The target is the ribonuclease P protein component from Thermodesulforhabdus norvegica.

Target sequence: MDKAISEKRQYRFRPYERLRRRSEFELVRKEGSRFKGKTFILNYMESGNSFHRLGIIVPGKYYRKAVQRNRIKRCVREWFRTHKHDLKTPGKDLVVVALPGRQDFSCKSVMKELSDLCRRAGLMNWEG

Starting binder sequence: MEELTEEDKKQLEDLREVYKAYLRKLRNGEEPTKDENDVVYVGELQFPEQMEKIKKEVEEEFDQ

Predicted complex (target, then binder):
Amino acid sequence: MDKAISEKRQYRFRPYERLRRRSEFELVRKEGSRFKGKTFILNYMESGNSFHRLGIIVPGKYYRKAVQRNRIKRCVREWFRTHKHDLKTPGKDLVVVALPGRQDFSCKSVMKELSDLCRRAGLMNWEG
Amino acid sequence: MEELTEEDKKQLEDLREVYKAYLRKLRNGEEPTKDENDVVYVGELQFPEQMEKIKKEVEEEFDQ
Repeated sequence: MDKAISEKRQYRFRPYERLRRRSEFELVRKEGSRFKGKTFILNYMESGNSFHRLGIIVPGKYYRKAVQRNRIKRCVREWFRTHKHDLKTPGKDLVVVALPGRQDFSCKSVMKELSDLCRRAGLMNWEG
Repeated sequence: MEELTEEDKKQLEDLREVYKAYLRKLRNGEEPTKDENDVVYVGELQFPEQMEKIKKEVEEEFDQ
């Protein structure tokens, strides 16, 4: 629906790009690949769609303040919105999983780590 | 064998307790909480071998 509105808006995060169902998350966990960084694990698999989807896991046990959990999710969504067209085809289901650890990071550092993880996983070209 | 940090050991201790509760609920046909699901998801990705050992140990406890 929203993807046909304007090519100028190709950097929106559309509802159909969200992993929603628990079964979709479980499939990626069981069948997908993982690549570990400092703050996040990137868990991903080929989805069969032409577009990429995103799921985000920020456990309350490790990130007790809702404000911080929501800030992390916003940073990850912004990264996806602005970088999804740099991901290689075919479409991937990506689950970004926050590890326990430091609470003092910026959106800039979140986005840098996610791009680095995708490059090392072979999902994006280096600097290109 | 890779050495676990003190933080890793503390996290694994906490994971054992969450995973036990998680597995008991699944065995009883109960729904784990969202936080239990999330913590187990992280643990299985972060420490796959240690979580598999914990799973076997917990399942043996349940079968007594």

All structures and effects on binding described here are computed, not measured.

## Mutant 1: positions 11 and 44

The first mutant carries Gln11Leu and Glu44Phe. In the starting binder, the initial reference, Gln11 in helix 1 rests on target Pro100, and Glu44 in helix 2 forms a salt bridge with target Arg29. Predicted affinity is essentially unchanged, and the reference stays. Leu11 keeps Pro100 and reaches target Tyr62, while Phe44 lies against Arg29. Nonpolar contact may make up for the lost charge pair.

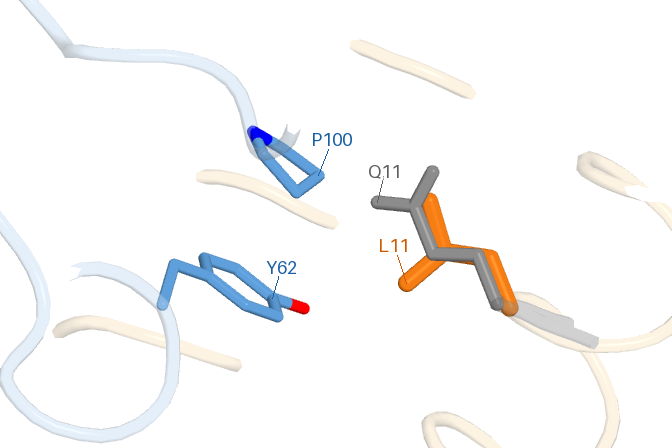
Gln11Leu beside target Tyr62 and Pro100, with the old side chain gray, the new one orange and target residues blue. The close-ups each come from a single predicted structure, whose polar contacts are dashed; some don't hold up in repeat predictions, and the text doesn't count them.

## Mutant 2: positions 15, 42 and 46

Leu15Met changes a helix 1 residue that grazes target Tyr62. In helix 2, Val42Ile alters a contact with target Pro59 and Val97, and Gln46Asn one with target Leu99. Predicted affinity falls sharply. Met15 and Ile42 keep the same partners, but Asn46 leaves Leu99 for target Ile41 and a hydrogen bond to target Lys36. Binder Asp35 loses its bond to the target Lys61 backbone, and binder Pro48 leaves target Arg34. Losses so far apart suggest that the binder sits differently, though no single replacement can be blamed.

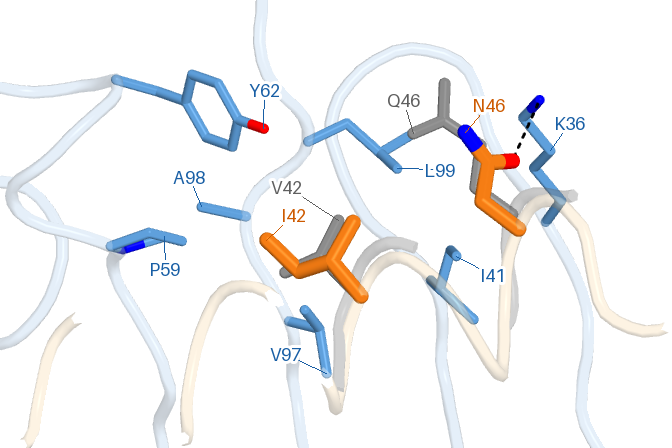
Val42Ile and Gln46Asn with target Lys36, Ile41, Pro59, Val97 and Leu99.

## Mutant 3: positions 33 and 44

Thr33Ala, at a loop position with no steady target contact, accompanies Glu44Phe, which again removes the salt bridge to target Arg29. Predicted affinity rises, and this mutant becomes the reference. Phe44 lies on Arg29, Ala33 makes no lasting contact, and binder Tyr22 gains a hydrogen bond to target Arg22. Since Phe44 brought no gain alongside Leu11, Ala33 may contribute indirectly, perhaps through the loop's shape.

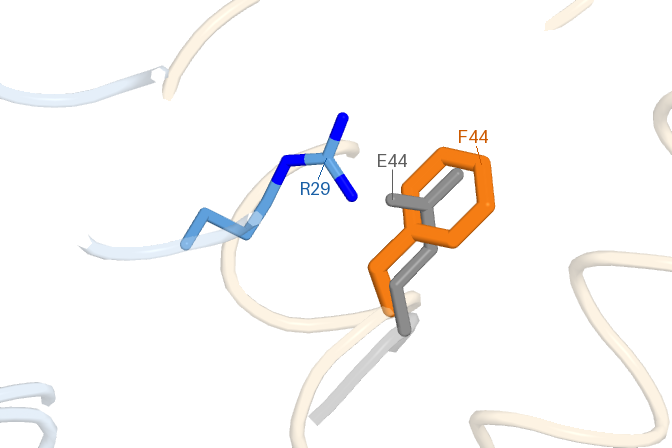
Glu44Phe next to target Arg29.

## Mutant 4: positions 41 and 44

Tyr41Leu and Phe44Ser shrink two aromatic residues of helix 2. Tyr41 packs against target Phe25, Arg29, Ile57, Val95 and Val97, and hydrogen-bonds to target Asn43 and the backbone of Phe25 and Arg29. Phe44 covers Arg29. The pair is predicted to be damaging and is not kept. Leu41 retains only Phe25 and Ile57, Ser44 still meets Arg29, and binder Leu45 shifts from target Arg34 to Arg29. Shrinking both side chains together probably leaves this patch poorly covered.

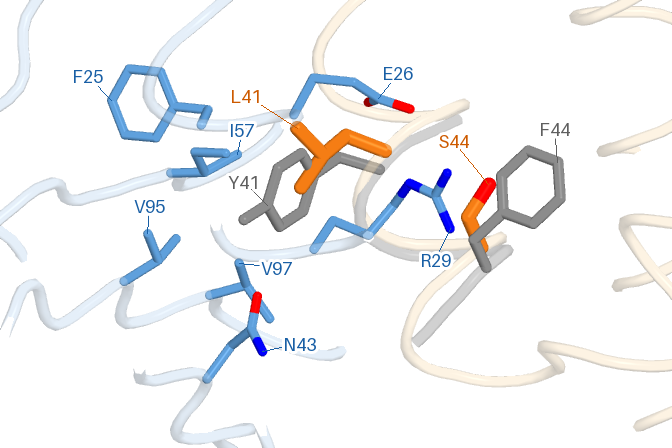
Tyr41Leu and Phe44Ser among target Phe25, Arg29, Asn43, Ile57, Val95 and Val97.

## Mutant 5: positions 14, 26 and 37

Asp14Glu and Leu26Lys lie in helix 1, where Asp14 contacts target Lys61 and Leu26 brushes target Arg22. Asn37Trp replaces a helix 2 residue hydrogen-bonded to Arg22. The combination is predicted to be advantageous and becomes the reference.

Trp37 spreads over target Arg22, Phe25, Glu26 and Ile57 and hydrogen-bonds to Glu26, whereas Glu14 and Lys26 make little or no contact. Arg22 trades its bond to binder Tyr22 for a salt bridge with binder Glu31 and a bond to the backbone of binder Pro32. Binder Val18 leaves Lys61, and binder Tyr41 loses its bond to the target Arg29 backbone. The broad indole ring is the likeliest source of the gain, although it is not tested alone.

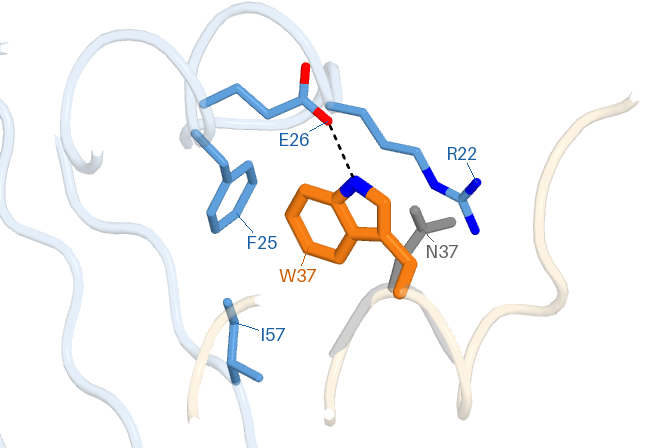
Asn37Trp with target Arg22, Phe25, Glu26 and Ile57.

## Mutant 6: positions 34, 41 and 45

Lys34Glu reverses a helix 2 charge close to target Lys73. Tyr41Glu replaces the ring lying on target Phe25, Ile57 and their neighbors, and Leu45Lys a residue packed against target Arg34, Ile41, Asn43 and Val97. Predicted affinity falls steeply, and no reliable bound arrangement emerges. Placing charges on largely nonpolar surface probably costs more than any relief of repulsion near Lys73.

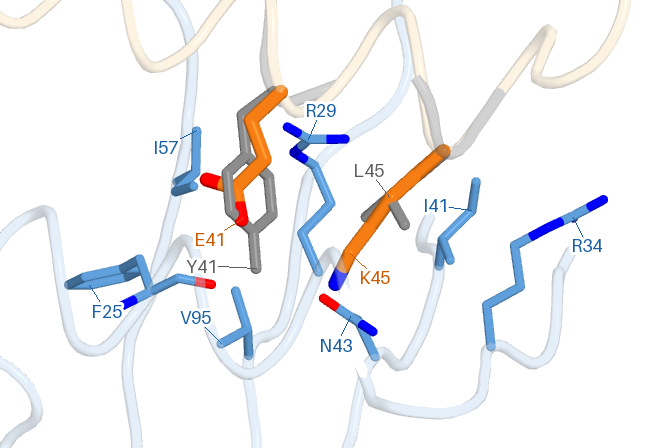
Tyr41Glu and Leu45Lys laid onto the reference pose, with target Phe25, Arg34, Ile41, Asn43 and Ile57.

## Mutant 7: positions 22, 38 and 44

Tyr22Ala removes a helix 1 ring that skims target Glu26. Asp38Ala shortens a helix 2 residue on target Ile57 and Pro59, and Phe44Tyr adds a hydroxyl beside target Arg29. The set is predicted to be tolerated, leaving the reference in place. Ala22 has no steady partner, Ala38 keeps only Pro59, and Tyr44 stays on Arg29. Binder Trp37 also packs less against Glu26. The lost contacts appear to matter little.

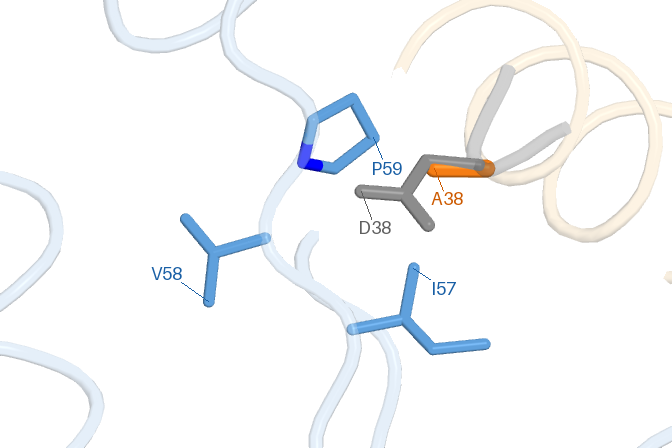
Asp38Ala beside target Ile57, Val58 and Pro59.

## Mutant 8: positions 42, 46 and 49

Val42Ala and Gln46Met alter residues that touch target Pro59 and Val97, and target Leu99, respectively. Glu49Arg lies in helix 3, without steady target contact. Predicted affinity holds level, and none is carried forward. Ala42 makes only faint contacts and Arg49 no steady ones, while binder Gln11 and Val39 lose target Tyr62. Met46 reaches Tyr62, Leu99 and Pro100 on the target, so its long nonpolar chain may offset those losses.

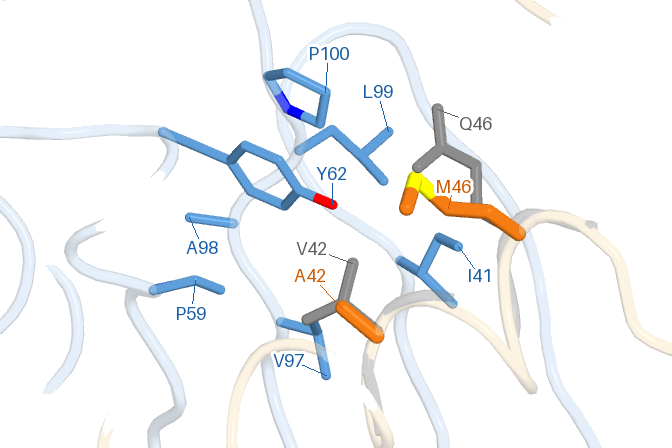
Val42Ala and Gln46Met with target Pro59, Tyr62, Val97, Leu99 and Pro100.

## Mutant 9: positions 41 and 44

Tyr41Gln removes the ring spanning target Phe25 to Val97, and Phe44Glu restores the original acid beside target Arg29. Predicted affinity barely moves, so the reference stands. Gln41 touches target Ile57 and hydrogen-bonds to Arg29, and Glu44 re-forms the salt bridge. Binder Gln11, Val18 and Val42 gain contact with target Pro100, Lys61 and Tyr62, respectively. These gains may compensate for the ring, which is evidently not indispensable in the models.

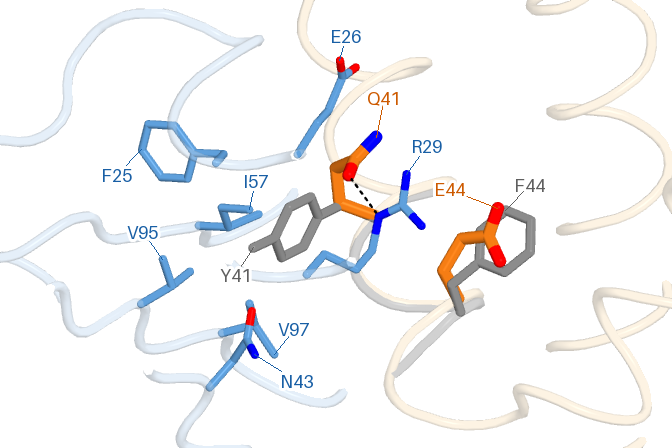
Tyr41Gln and Phe44Glu with target Phe25, Arg29, Asn43 and Ile57.

## Mutant 10: positions 37 and 44

Trp37Ser takes the indole off target Arg22, Phe25, Glu26 and Ile57, while Phe44Tyr modifies the ring on target Arg29. Here predicted affinity falls. Ser37 offers only a hydrogen bond to Arg22, and Tyr44 keeps Arg29. Because Tyr44 was accommodated in mutant 7, lost packing at position 37 is the probable cause.

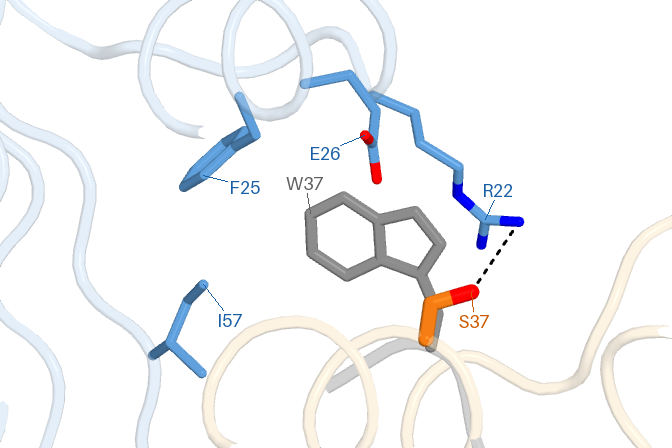
Trp37Ser with target Arg22, Phe25, Glu26 and Ile57.

## Mutant 11: positions 11, 37 and 46

Gln11Leu removes the reference's hydrogen bond to target Tyr62. Trp37Phe puts a smaller ring on the patch around target Phe25, and Gln46Met changes the contact with target Leu99. Together they are predicted to be tolerated, without displacing the reference. Leu11 packs against Tyr62, and Met46 adds target Pro100. Phe37 keeps target Arg22, Phe25 and Glu26 but loses Ile57 and the hydrogen bond, suggesting that aromatic coverage matters more than that bond.

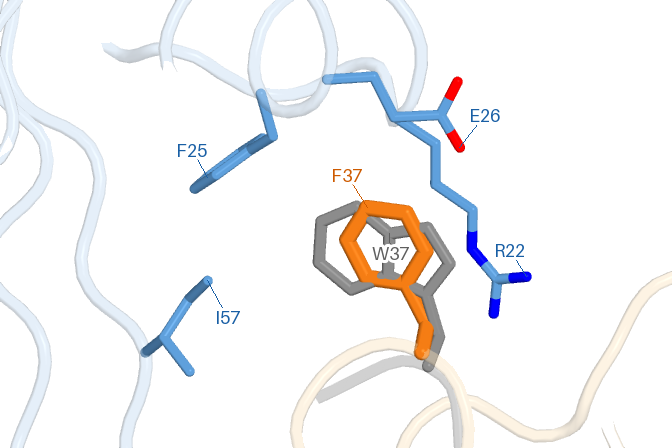
Trp37Phe against target Arg22, Phe25, Glu26 and Ile57.

## Mutant 12: positions 14 and 33

Glu14Trp and Ala33Gln enlarge residues that only brush target Lys61 and Arg22, respectively. No clear change in affinity is predicted, and neither is kept. Gln33 remains marginal. Trp14 lies on target Lys61 and Tyr62, but binder Asp35 loses its hold on target Gly60, so one contact may simply be exchanged for another.

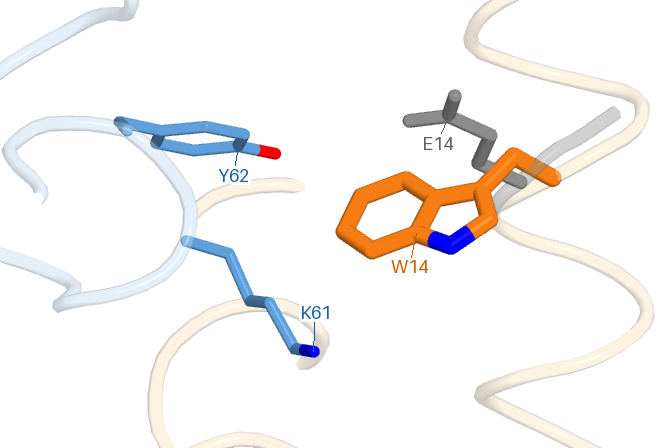
Glu14Trp beside target Lys61 and Tyr62.

## Mutant 13: positions 35 and 41

Asp35Glu lengthens the helix 2 acid that hydrogen-bonds to the backbone of target Gly60 and Lys61. Tyr41Leu again replaces the ring near target Phe25. The pair is predicted to be tolerated, and the reference is retained. Glu35 touches Lys61 without the hydrogen bonds, and Leu41 contacts target Phe25, Arg29 and Ile57. Comparison with mutant 4 suggests that leucine suffices while Phe44 is present, though the rest of the binder also differs.

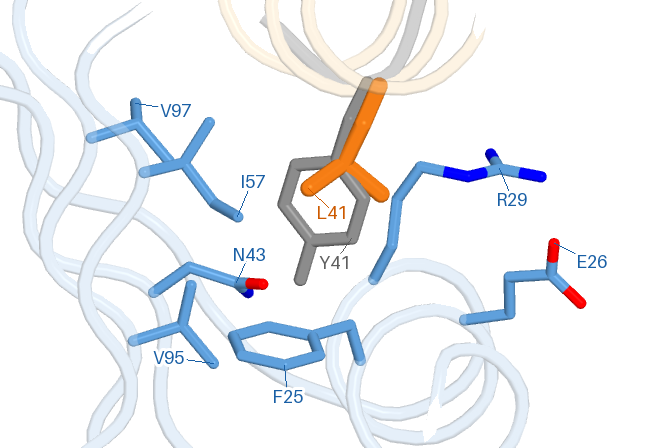
Tyr41Leu with target Phe25, Arg29, Asn43 and Ile57.

## Mutant 14: positions 35, 39 and 41

Asp35Glu, beside target Gly60 and Lys61, now joins Val39Gln, at a helix 2 contact with target Lys61 and Tyr62, and Tyr41Asp, on the Phe25 patch. This set is predicted to be severely damaging. Glu35 keeps the backbone bonds, but Gln39 loses Tyr62. Asp41 forms salt bridges with target Arg22 and Arg29, while binder Pro32 loses its bond to Arg22 and binder Trp37 loses target Phe25 and its bond to Glu26. As mutant 6 also suggests, an acid seems ill suited to position 41, even with arginines nearby.

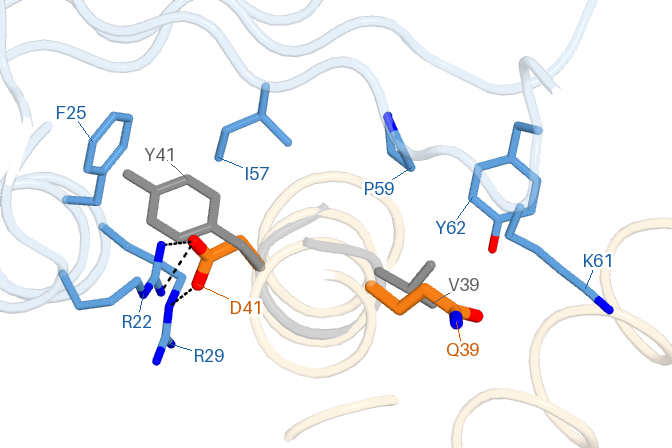
Tyr41Asp and Val39Gln with target Arg22, Phe25, Arg29, Lys61 and Tyr62.

## Mutant 15: positions 15 and 34

Leu15Tyr enlarges a residue at the edge of target Tyr62, and Lys34Arg preserves the positive charge near target Lys73. Predicted affinity stays about the same, as does the reference. Tyr15 packs against Tyr62, and binder Arg34 grazes target Arg22. Binder Gln11, Glu14 and Val18 gain contacts with target Pro100, Tyr62 and Lys61, respectively. Extra contact along helix 1 apparently adds little.

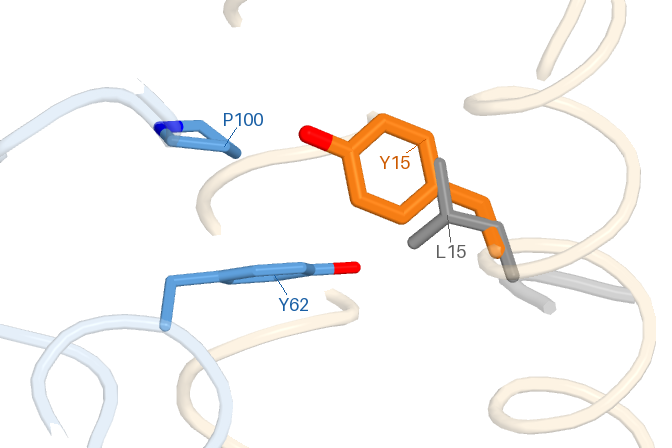
Leu15Tyr beside target Tyr62 and Pro100.

## Mutant 16: positions 35 and 45

Asp35Gln neutralizes the acid bonded to target Gly60 and Lys61. Leu45Val shortens the side chain on target Arg34, Ile41, Asn43 and Val97. The mutant is predicted to be tolerated but is not adopted. Gln35 makes only light contact. Val45 loses packing on Arg34 but keeps its backbone hydrogen bond to it and the other partners, so a smaller nonpolar residue seems sufficient.

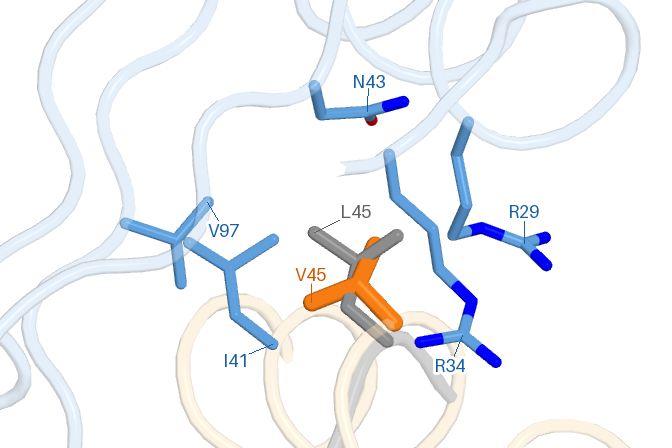
Leu45Val with target Arg34, Ile41, Asn43 and Val97.

## Mutant 17: positions 31, 32 and 35

Glu31Asp and Pro32Leu alter the loop that holds target Arg22 through a salt bridge and a backbone hydrogen bond. Asp35Phe replaces the acid at target Gly60 and Lys61. Predicted affinity falls. Asp31 and Phe35 have no steady partners, and Leu32 scarcely reaches Arg22. Since the Asp35 bonds were dispensable in mutants 13 and 16, releasing Arg22 or introducing the bulky ring is the likelier cost.

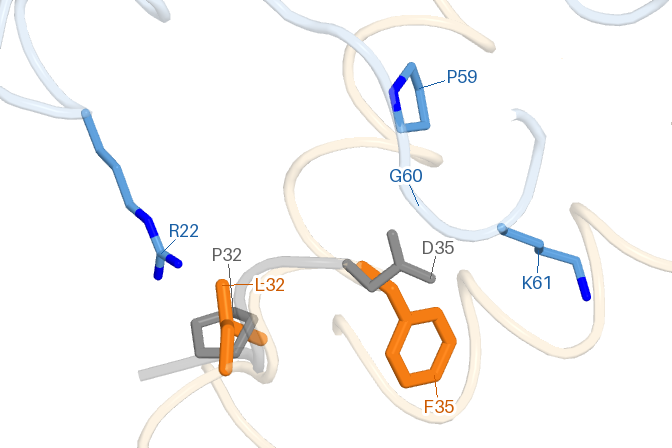
Asp35Phe and Pro32Leu with target Arg22, Gly60 and Lys61.

## Mutant 18: positions 37 and 38

Trp37Asp puts an acid in place of the indole on target Arg22, Phe25, Glu26 and Ile57. Asp38Glu extends the residue on target Ile57 and Pro59. These replacements are predicted to be damaging. Glu38 keeps its partners, but Asp37 makes only a salt bridge with Arg22. Binder Pro32 and Asp35 lose their bonds to Arg22 and target Gly60, respectively. As with serine, a small polar group seems a poor substitute for the ring.

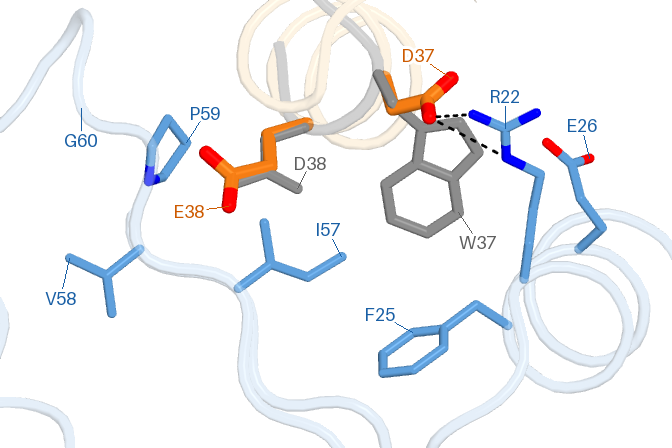
Trp37Asp and Asp38Glu with target Arg22, Phe25, Glu26, Ile57 and Pro59.

## Mutant 19: positions 31, 35 and 41

Glu31Tyr removes the acid paired with target Arg22, Asp35Val the one bonded to target Gly60 and Lys61, and Tyr41Gln the ring on target Phe25. Predicted affinity falls greatly, and the complex cannot be modelled with confidence. Gln41 was accommodated in mutant 9, with Glu44 beside it, so weakening several anchors at once may be responsible.

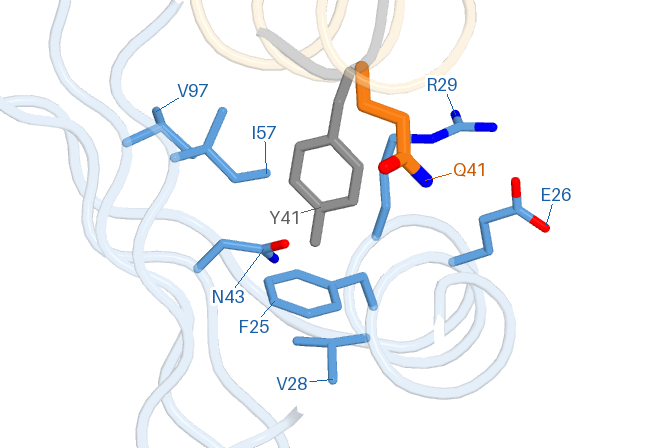
Tyr41Gln laid onto the reference pose, with target Phe25, Arg29, Asn43, Ile57 and Val97.

## Final design and target preferences

Mutant 5 is the best design overall. It carries Asp14Glu, Leu26Lys, Thr33Ala, Asn37Trp and Glu44Phe, and has a confidently modelled interface and higher predicted affinity than the starting binder.

Final sequence: MEELTEEDKKQLEELREVYKAYLRKKRNGEEPAKDEWDVVYVGFLQFPEQMEKIKKEVEEEFDQ

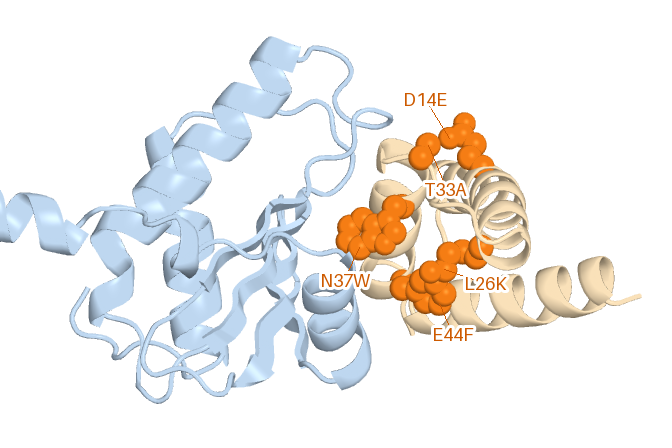
The final complex, with the target pale blue, the binder pale orange and side chains that differ from the start as orange spheres.

The predictions favor an interface carried by binder helix 2 and the preceding loop. Position 37 does best with an aromatic ring, tryptophan or phenylalanine, over target Arg22, Phe25 and Glu26. Tyrosine at 41 covers the neighboring patch most fully, though leucine or glutamine can serve in some combinations. Position 44 accepts an aromatic ring or glutamate against target Arg29, and position 45 suits leucine or valine on target Ile41 and Val97. Binder Glu31 and Pro32 appear worth keeping to hold Arg22, while position 35 accommodates aspartate, glutamate or glutamine beside target Gly60 and Lys61. Added contacts from helix 1 bring no clear predicted benefit.

The predictions disfavor small polar residues at 37, acids at 41, lysine at 45, nonpolar residues at 35 and the combination of Met15, Ile42 and Asn46, although each was tested only alongside other replacements. Despite the target's many arginines and lysines, the models favor covering its nonpolar surface over trading that packing for salt bridges.